Side-chain swaps in a helical minibinder against GemA

The target is the regulatory protein GemA from Desulfovibrionaceae, possibly a single domain of it: MSRNAELAKIHMGKKQLGLDDETYRVMLSDMFGVTSAAKLNFKQRYRLMRHMEERGAVFASKSQPTAKPTEDFYVIPDDAPHVQQKRYILALWKQLGWKMSGIDTRMKKQFGVESFIWLKDQAALQTITKDLVNRCHARGIDTD

The starting binder has 71 residues: SIRERAKKIIADAFRRERRRVEELNQRLERLVERYVSPEDREEAENLLYQILYEVMRSLYYIFTYLYEAVS

Here is the predicted structure of the unmutated complex.
Amino acid sequence: MSRNAELAKIHMGKKQLGLDDETYRVMLSDMFGVTSAAKLNFKQRYRLMRHMEERGAVFASKSQPTAKPTEDFYVIPDDAPHVQQKRYILALWKQLGWKMSGIDTRMKKQFGVESFIWLKDQAALQTITKDLVNRCHARGIDTD
Amino acid sequence: SIRERAKKIIADAFRRERRRVEELNQRLERLVERYVSPEDREEAENLLYQILYEVMRSLYYIFTYLYEAVS
Repeated sequence: MSRNAELAKIHMGKKQLGLDDETYRVMLSDMFGVTSAAKLNFKQRYRLMRHMEERGAVFASKSQPTAKPTEDFYVIPDDAPHVQQKRYILALWKQLGWKMSGIDTRMKKQFGVESFIWLKDQAALQTITKDLVNRCHARGIDTD
Repeated sequence: SIRERAKKIIADAFRRERRRVEELNQRLERLVERYVSPEDREEAENLLYQILYEVMRSLYYIFTYLYEAVS
């Protein structure tokens, strides 16, 4: 892959992670001692892309998932509303060690919705995201 | 109410079908590990995941259509 293609992926990763320019510049300075991704060599761009992937950035050229599902899995299609946030919520749920079947029970109890796939309210999605992040942090689980 | 009962029936059916597909996929994964040569195993597992994804995607759309129809 060309240098320019790698830089384009890094720019998309910045956008996907919601990094503002100041935060991004500080990250580059802390990790590599530079103020622009254009100054990174190949090894540094590879490290940066892996770092972004660990925090949730997606660089695959295809929309299909490539990760093998877990034993107790829950699939959200690529074209579903709120797909990236819902997949993040599912990843946090799994990291907490909870059965994926339990997420529908939680949605019914907390939001009155029969299944997580039908949860549409952005405020509700934000509420559960914050709760799961807080629970992960309390257990020392890295959410970045 | 009749609408709320219909929603619950549809959601329960969706969860049942999802569970059945997961169980069949787990059985197939065990067969791949046992009977497929190591050199072909990665390809076989990728194909099983692609099939699982497409089946789950189909279940998603069918049950979402039904759920919205009674909502």

The site on GemA is mostly loop. One long stretch, from Ser63 to Pro81, offers prolines and the hydrophobic side chains of Phe73, Tyr74 and Val75 among several acidic residues. A second patch centres on the target's Glu114, Ile117 and Trp118, and another target helix supplies Asp104.

The binder lays two helices across this surface. In helix 1, Ala11, Phe14 and Arg15 face the second patch, while Arg18, Glu22 and Gln26 meet the long loop. In helix 2, Tyr49, Leu52, Tyr53, Met56, Arg57 and Tyr61 follow the loop, Tyr60 spans both regions, and Thr64 and Tyr67 reach the target's Trp118.

All structures and outcomes here are computed rather than measured, with each swap's effect inferred from how a model rates the predicted interface. Every candidate is built on and compared with the template, the best design so far, which at first is the starting binder.

R15K, in helix 1, is predicted to leave the stability of the complex about unchanged. Lysine keeps the hydrogen bond that arginine makes to the backbone of the target's Glu114 and, in a shifted pose, also rests against its Asp104. Either long, positive side chain seems to serve, and the template keeps Arg15.

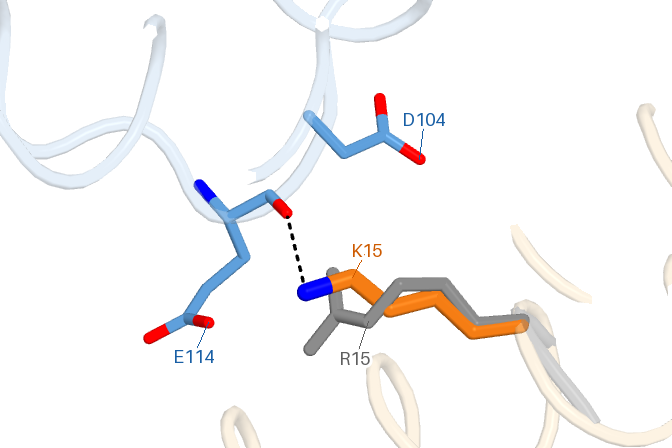
R15K near the target's Asp104 and Glu114, with the old binder laid onto the new pose, the old side chain in gray, the new one in orange and target residues in blue. Throughout, dashed lines are the polar contacts of just the one model drawn; the description keeps to bonds found in a majority of the models.

R18V+Y67M changes both helices and is predicted to destabilize the complex. The binder's Arg18 lies against the target's Tyr74, hydrogen-bonds to it and forms a salt bridge with Asp104, while the binder's Tyr67 covers the target's Glu114 and Trp118. Valine lacks arginine's reach and charge, and methionine has no ring. The candidate has no reliable modelled pose, and either swap could be responsible.

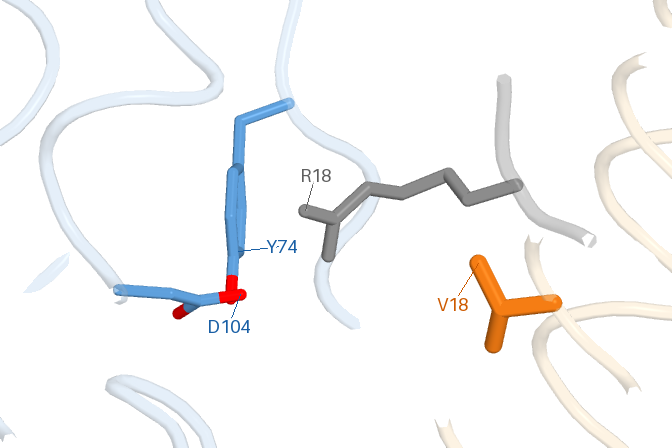
The R18V swap with the target's Tyr74 and Asp104.

K7Y, early in helix 1, has a neutral predicted effect. Lys7 makes no lasting contact, and tyrosine only grazes the target's Glu114 and Trp118. As the pose shifts, the binder gains packing through Ile10 and Tyr61 but loses hydrogen bonds from Tyr53 and Thr64. These changes may cancel, and the swap is not kept.

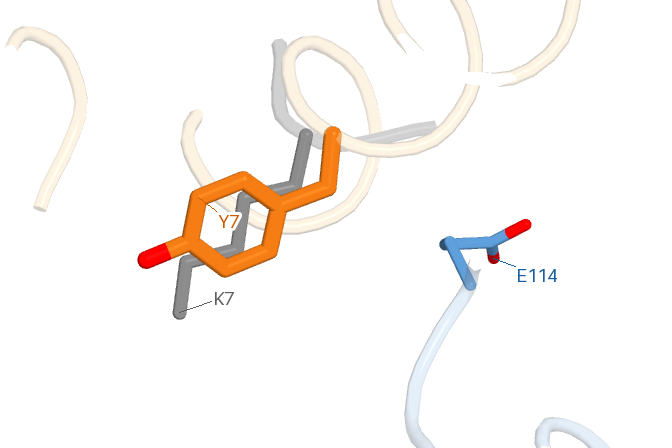
K7Y beside the target's Glu114.

Y67I, near the end of helix 2, is predicted to make the complex less stable. Tyrosine lays a broad, flat ring against the target's Glu114 and Trp118. The isoleucine candidate cannot be placed with confidence, but a shorter, branched side chain probably fails to cover the same surface.

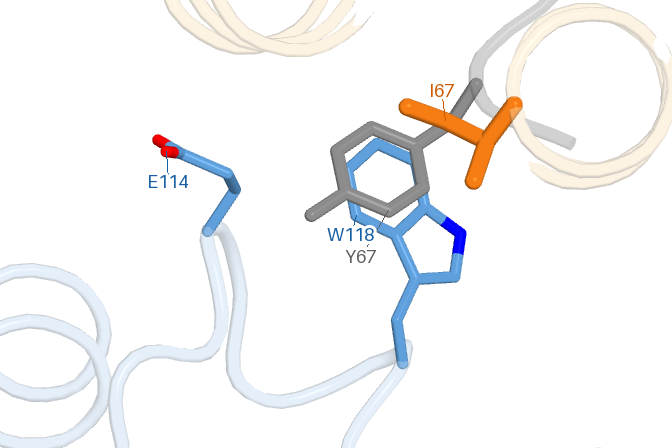
Y67I with the target's Glu114 and Trp118.

With E45P, the prediction is a strongly destabilized complex. The binder's Glu45 only brushes the target's Lys68, so little direct contact is at stake, yet no dependable pose emerges. The likely cause lies within helix 2: proline lacks the backbone amide hydrogen that a helix needs and may kink the scaffold that carries much of the interface.

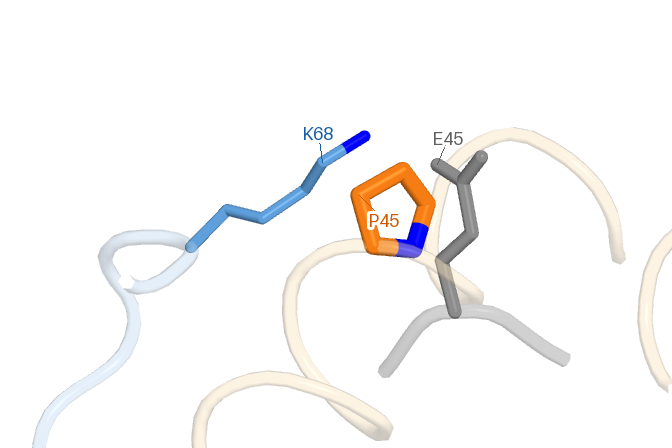
E45P laid onto the earlier design's pose, near the target's Lys68.

N25D, in helix 1, is predicted to stabilize the complex. Asparagine hardly reaches the target's Phe73, whereas aspartate sits against it in a shifted pose. The binder's Tyr61 also gains contact with the target's Pro77, and the binder's Tyr53 loses its hydrogen bond to the backbone of target Asp78. A carboxylate is no obvious partner for a phenyl ring, so the benefit may come from the overall repositioning. This candidate becomes the template.

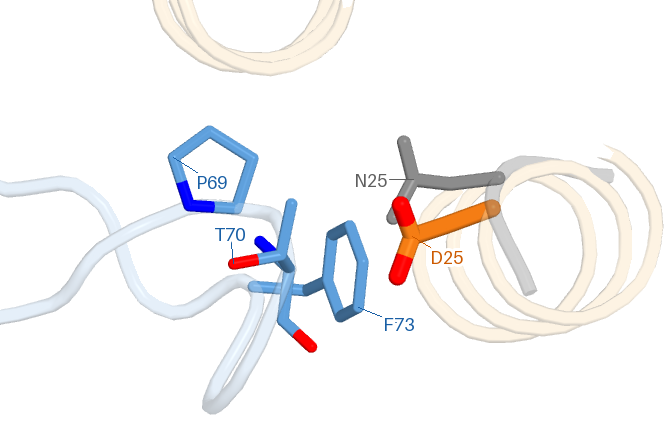
N25D with the target's Pro69, Thr70 and Phe73, the old binder laid onto the new pose.

Y67L is predicted to destabilize the complex severely. It removes the binder's ring from the target's Glu114 and Trp118 and leaves no trustworthy pose. Leucine and isoleucine both fare poorly here, as does the pair containing methionine, which suggests that hydrophobicity alone cannot replace tyrosine's flat shape or its hydroxyl.

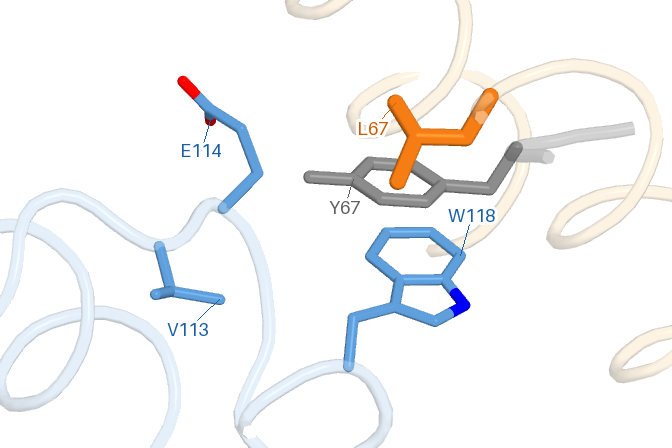
Y67L among the target's Val113, Glu114 and Trp118.

Y49T, in helix 2, makes little difference to predicted stability. The template's tyrosine leans on the target's Lys68 and Pro69, while the smaller threonine holds no steady contact in the shifted pose. A visible contact can apparently be dispensable. The template stays as it is.

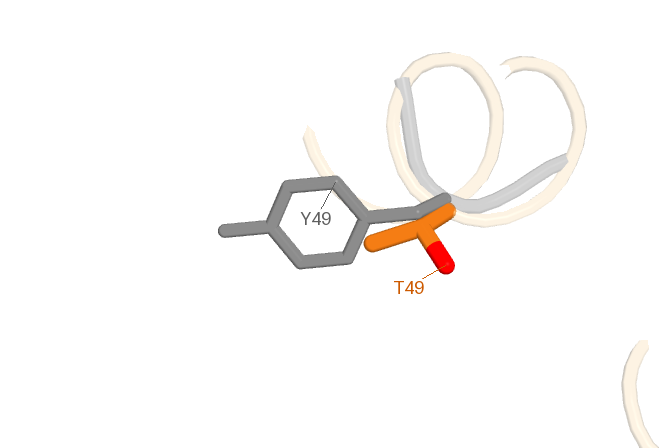
Y49T with the old binder laid onto the new pose and no target residue close enough to draw.

A11G+F63D brings a large predicted destabilization. The binder's Ala11 fits against the target's Glu114 and Trp118, and the binder's Phe63 skims that same tryptophan. Glycine removes a methyl group and tends to loosen a helix, while aspartate puts a charge where a hydrophobic ring was. Both are plausible liabilities, but the pose is uncertain and the pair does not separate them.

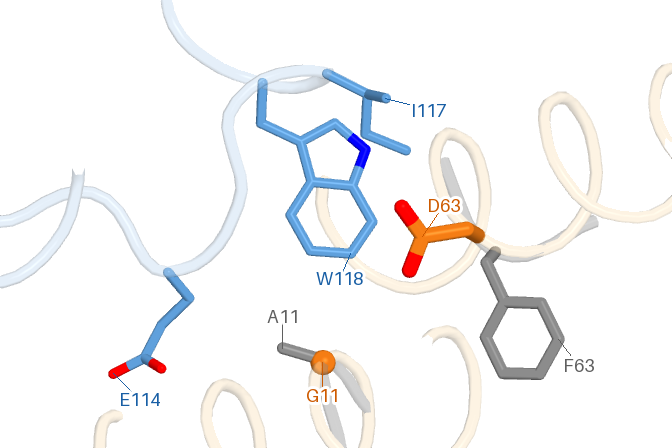
A11G+F63D laid onto the earlier design's pose, with the target's Glu114, Ile117 and Trp118.

K8R+Y49I is predicted neither to stabilize nor to destabilize the complex appreciably. In helix 1, Lys8 lightly touches the target's Lys108 and Glu114. Arginine meets the glutamate more fully but brings its positive charge close to that target lysine. In helix 2, Ile49 keeps contact with the target's Lys68 and gives up Pro69. Position 49 again looks tolerant, and neither swap is carried forward.

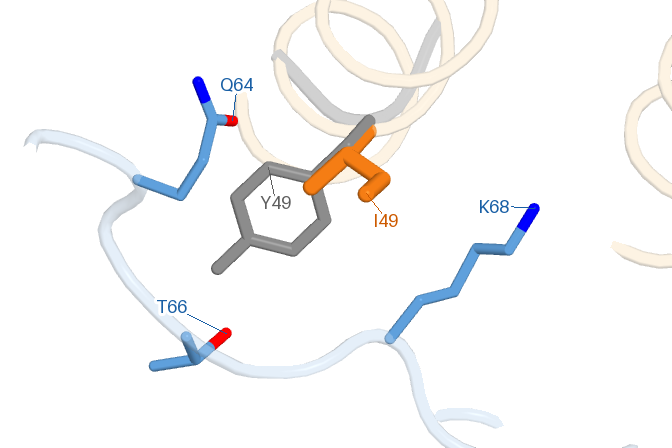
Y49I with the target's Gln64, Thr66 and Lys68, the old binder laid onto the new pose.

E22W, in helix 1, yields a complex predicted to be more stable. Glutamate contacts the target's Phe73, whereas tryptophan spreads along its Pro69, Thr70, Glu71 and Asp72. The broad indole plausibly suits this extended loop, and the swap also removes a negative charge near acidic residues. In the shifted pose, the binder's Arg18 gains a salt bridge to target Asp72 and its Phe14 reaches target Tyr74, although its Asp25 leaves target Phe73 and its Tyr49 leaves target Lys68. The template now carries N25D+E22W.

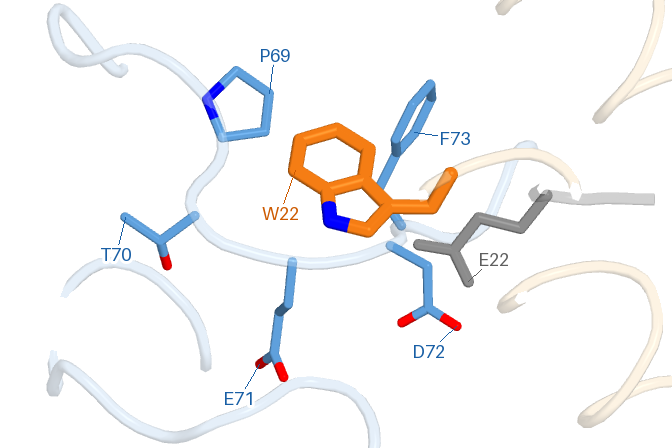
E22W along the target's Pro69, Thr70, Glu71, Asp72 and Phe73.

F63L, in helix 2, is predicted to destabilize the complex greatly. Phenylalanine and leucine both make only glancing contact with the target's Trp118, so the local contacts do not explain the result. The pose shifts, and the binder's Phe14 and Arg18 lose their new links to the target's Tyr74 and Asp72. The ring may help set how the binder's helices fit together.

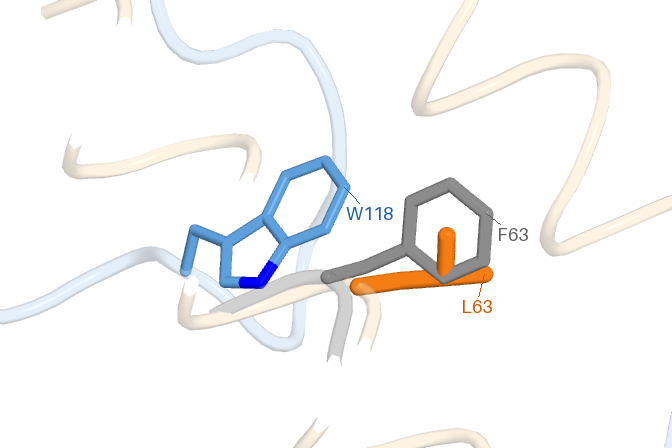
F63L next to the target's Trp118.

A11L lowers the predicted stability of the complex. Leucine touches the same target residues as alanine, Glu114 and Trp118, but the pose moves. Despite some new contacts, the binder loses the hydrogen bond from Arg15 to the backbone of target Glu114, the salt bridge from Arg18 to target Asp72, and the packing of Trp22 against target Pro69. The extra bulk probably displaces helix 1 where it closely approaches the target.

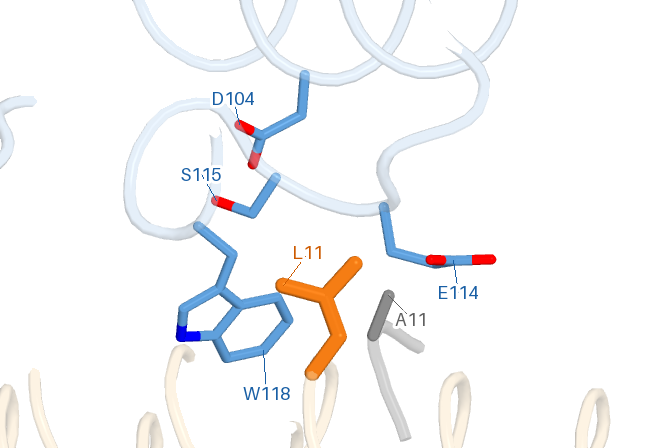
A11L with the target's Asp104, Glu114, Ser115 and Trp118.

For N46Q+F63I, both in helix 2, the prediction is a much less stable complex. Asn46 has no steady partner, and glutamine just reaches the target's Gln64. Isoleucine contacts the target's Trp118 more fully than phenylalanine does, yet the binder's Arg18 again loses its salt bridge to target Asp72. The result for F63L makes position 63 the likelier cause, though this pair cannot establish that.

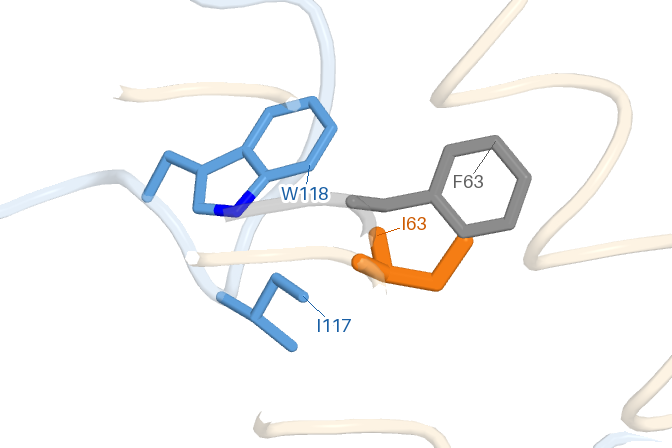
The F63I swap with the target's Ile117 and Trp118.

T64I is predicted to destabilize the complex sharply. In helix 2, threonine both touches the target's Trp118 and hydrogen-bonds to it. Isoleucine lies against the target's Ile117 and Trp118 but has no hydroxyl for that bond, and the binder's Phe14 also parts from target Tyr74. Polar contacts gained with the target's Asp78 and Asp79 do not compensate, which suggests that threonine's small size and hydroxyl matter more than added hydrophobic surface.

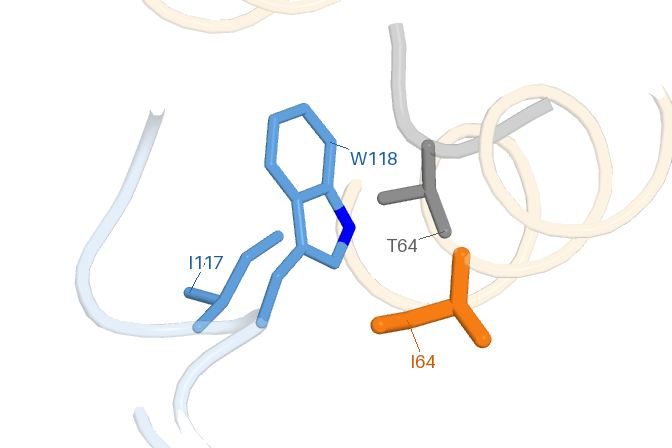
T64I beside the target's Ile117 and Trp118.

D25N+L52Y has a stabilizing predicted effect on the complex. The binder's Asp25 has no steady contact in this template, and the restored asparagine only grazes the target's Pro69. In helix 2, Leu52 rests on the target's Phe73, whereas tyrosine spans its Pro69 and Val75. The binder's Tyr49, Tyr53 and Arg18 gain packing against the target's Pro69, Pro77 and Met100, respectively, while the binder's Met56 leaves target Phe73. Aromatic rings often sit well against proline, so Tyr52 is a plausible contributor, but it is not tested alone. Both swaps enter the template.

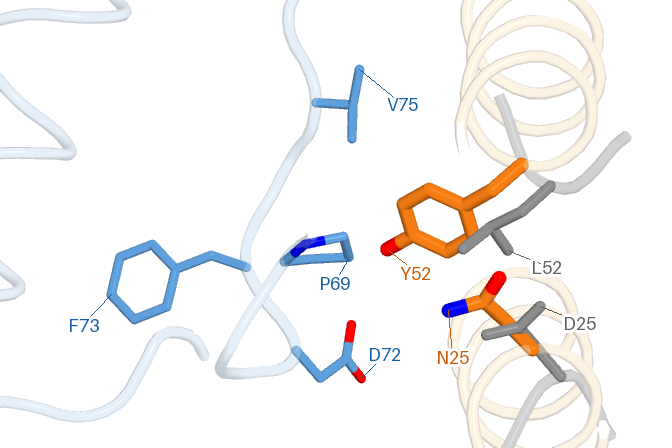
D25N+L52Y with the target's Pro69, Asp72, Phe73 and Val75.

R19L, in helix 1, is predicted to leave the complex far less stable. Arg19 makes only marginal contact with the target's Asp72, and leucine has no steady partner. Although the binder's Trp22 gains hydrogen bonds to the loop backbone, its Phe14, Arg15 and Arg18 lose their links to the target's Tyr74, Glu114 and Asp72, respectively. Arginine's charge may help hold this helix beside the acidic loop even without close contact.

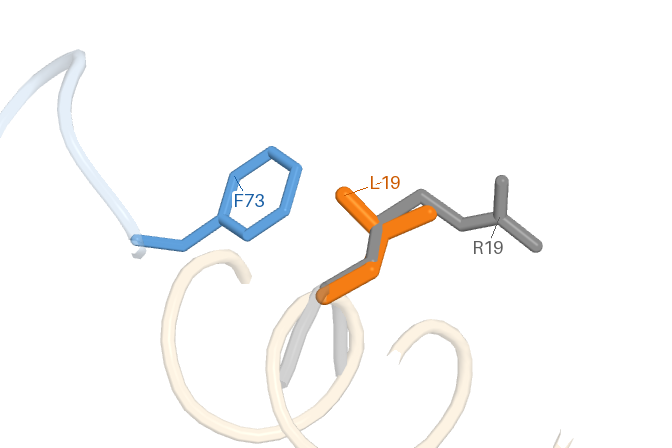
R19L near the target's Phe73, with the old binder laid onto the new pose.

Y60E, in helix 2, is predicted to destabilize the complex by a wide margin. Tyrosine bridges the target's Pro77, Ala80 and Ile117. Glutamate instead contacts the target's Tyr74, Val75 and Ile117 and hydrogen-bonds to the Val75 backbone, while the binder's Tyr53 loses its hold on target Pro77 and Asp78. Placing a charge in this largely nonpolar spot probably costs more than the new hydrogen bond returns.

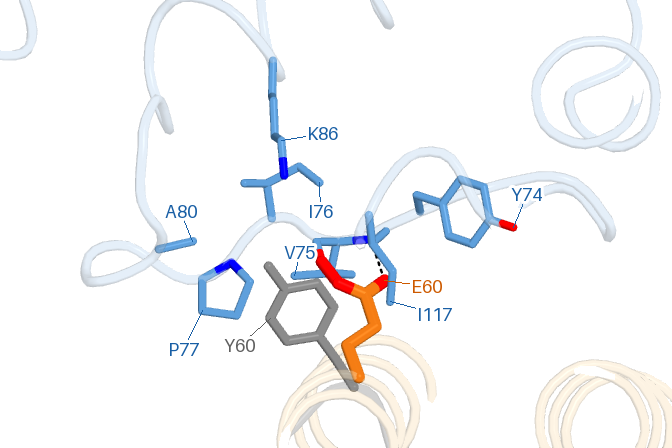
Y60E among the target's Tyr74, Val75, Ile76, Pro77, Ala80, Lys86 and Ile117.

The best design overall is the candidate made by D25N+L52Y. Because position 25 returns to asparagine, it differs from the start only by E22W+L52Y. It is predicted to form a far more stable complex than the starting binder, and its interface is modelled with confidence.

Its sequence is: SIRERAKKIIADAFRRERRRVWELNQRLERLVERYVSPEDREEAENLLYQIYYEVMRSLYYIFTYLYEAVS

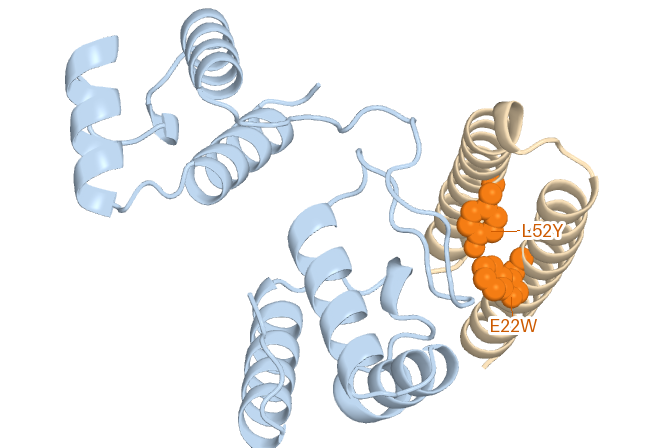
The whole final complex, with the target in pale blue, the binder in pale orange and the side chains changed by E22W+L52Y as orange spheres.

Along GemA's long loop, the predictions favor broad aromatic side chains. The binder's Trp22 covers the target's Pro69, Glu71 and Asp72, while binder tyrosines 52, 53, 60 and 61 line the target's surface from Pro69 through Val75 and Pro77 to Ala80. They also favor positive charge facing the acidic residues: the binder's Arg15, Arg18 and Arg57 pair with the target's Asp104, Asp72 and Asp79, respectively. Lysine appears acceptable at binder position 15, and Arg19 is worth keeping despite its slight contact.

Around the target's Glu114 and Trp118, the predictions favor a close fit, with a small alanine at binder position 11, phenylalanine at 63, a hydrogen-bonding threonine at 64 and tyrosine at 67. Binder positions 7, 8 and 49 tolerate the swaps tried. The changes to avoid, on these predictions, are aliphatic replacements at 19, 63, 64 or 67, extra bulk at 11, a negative charge at 60, and proline within helix 2.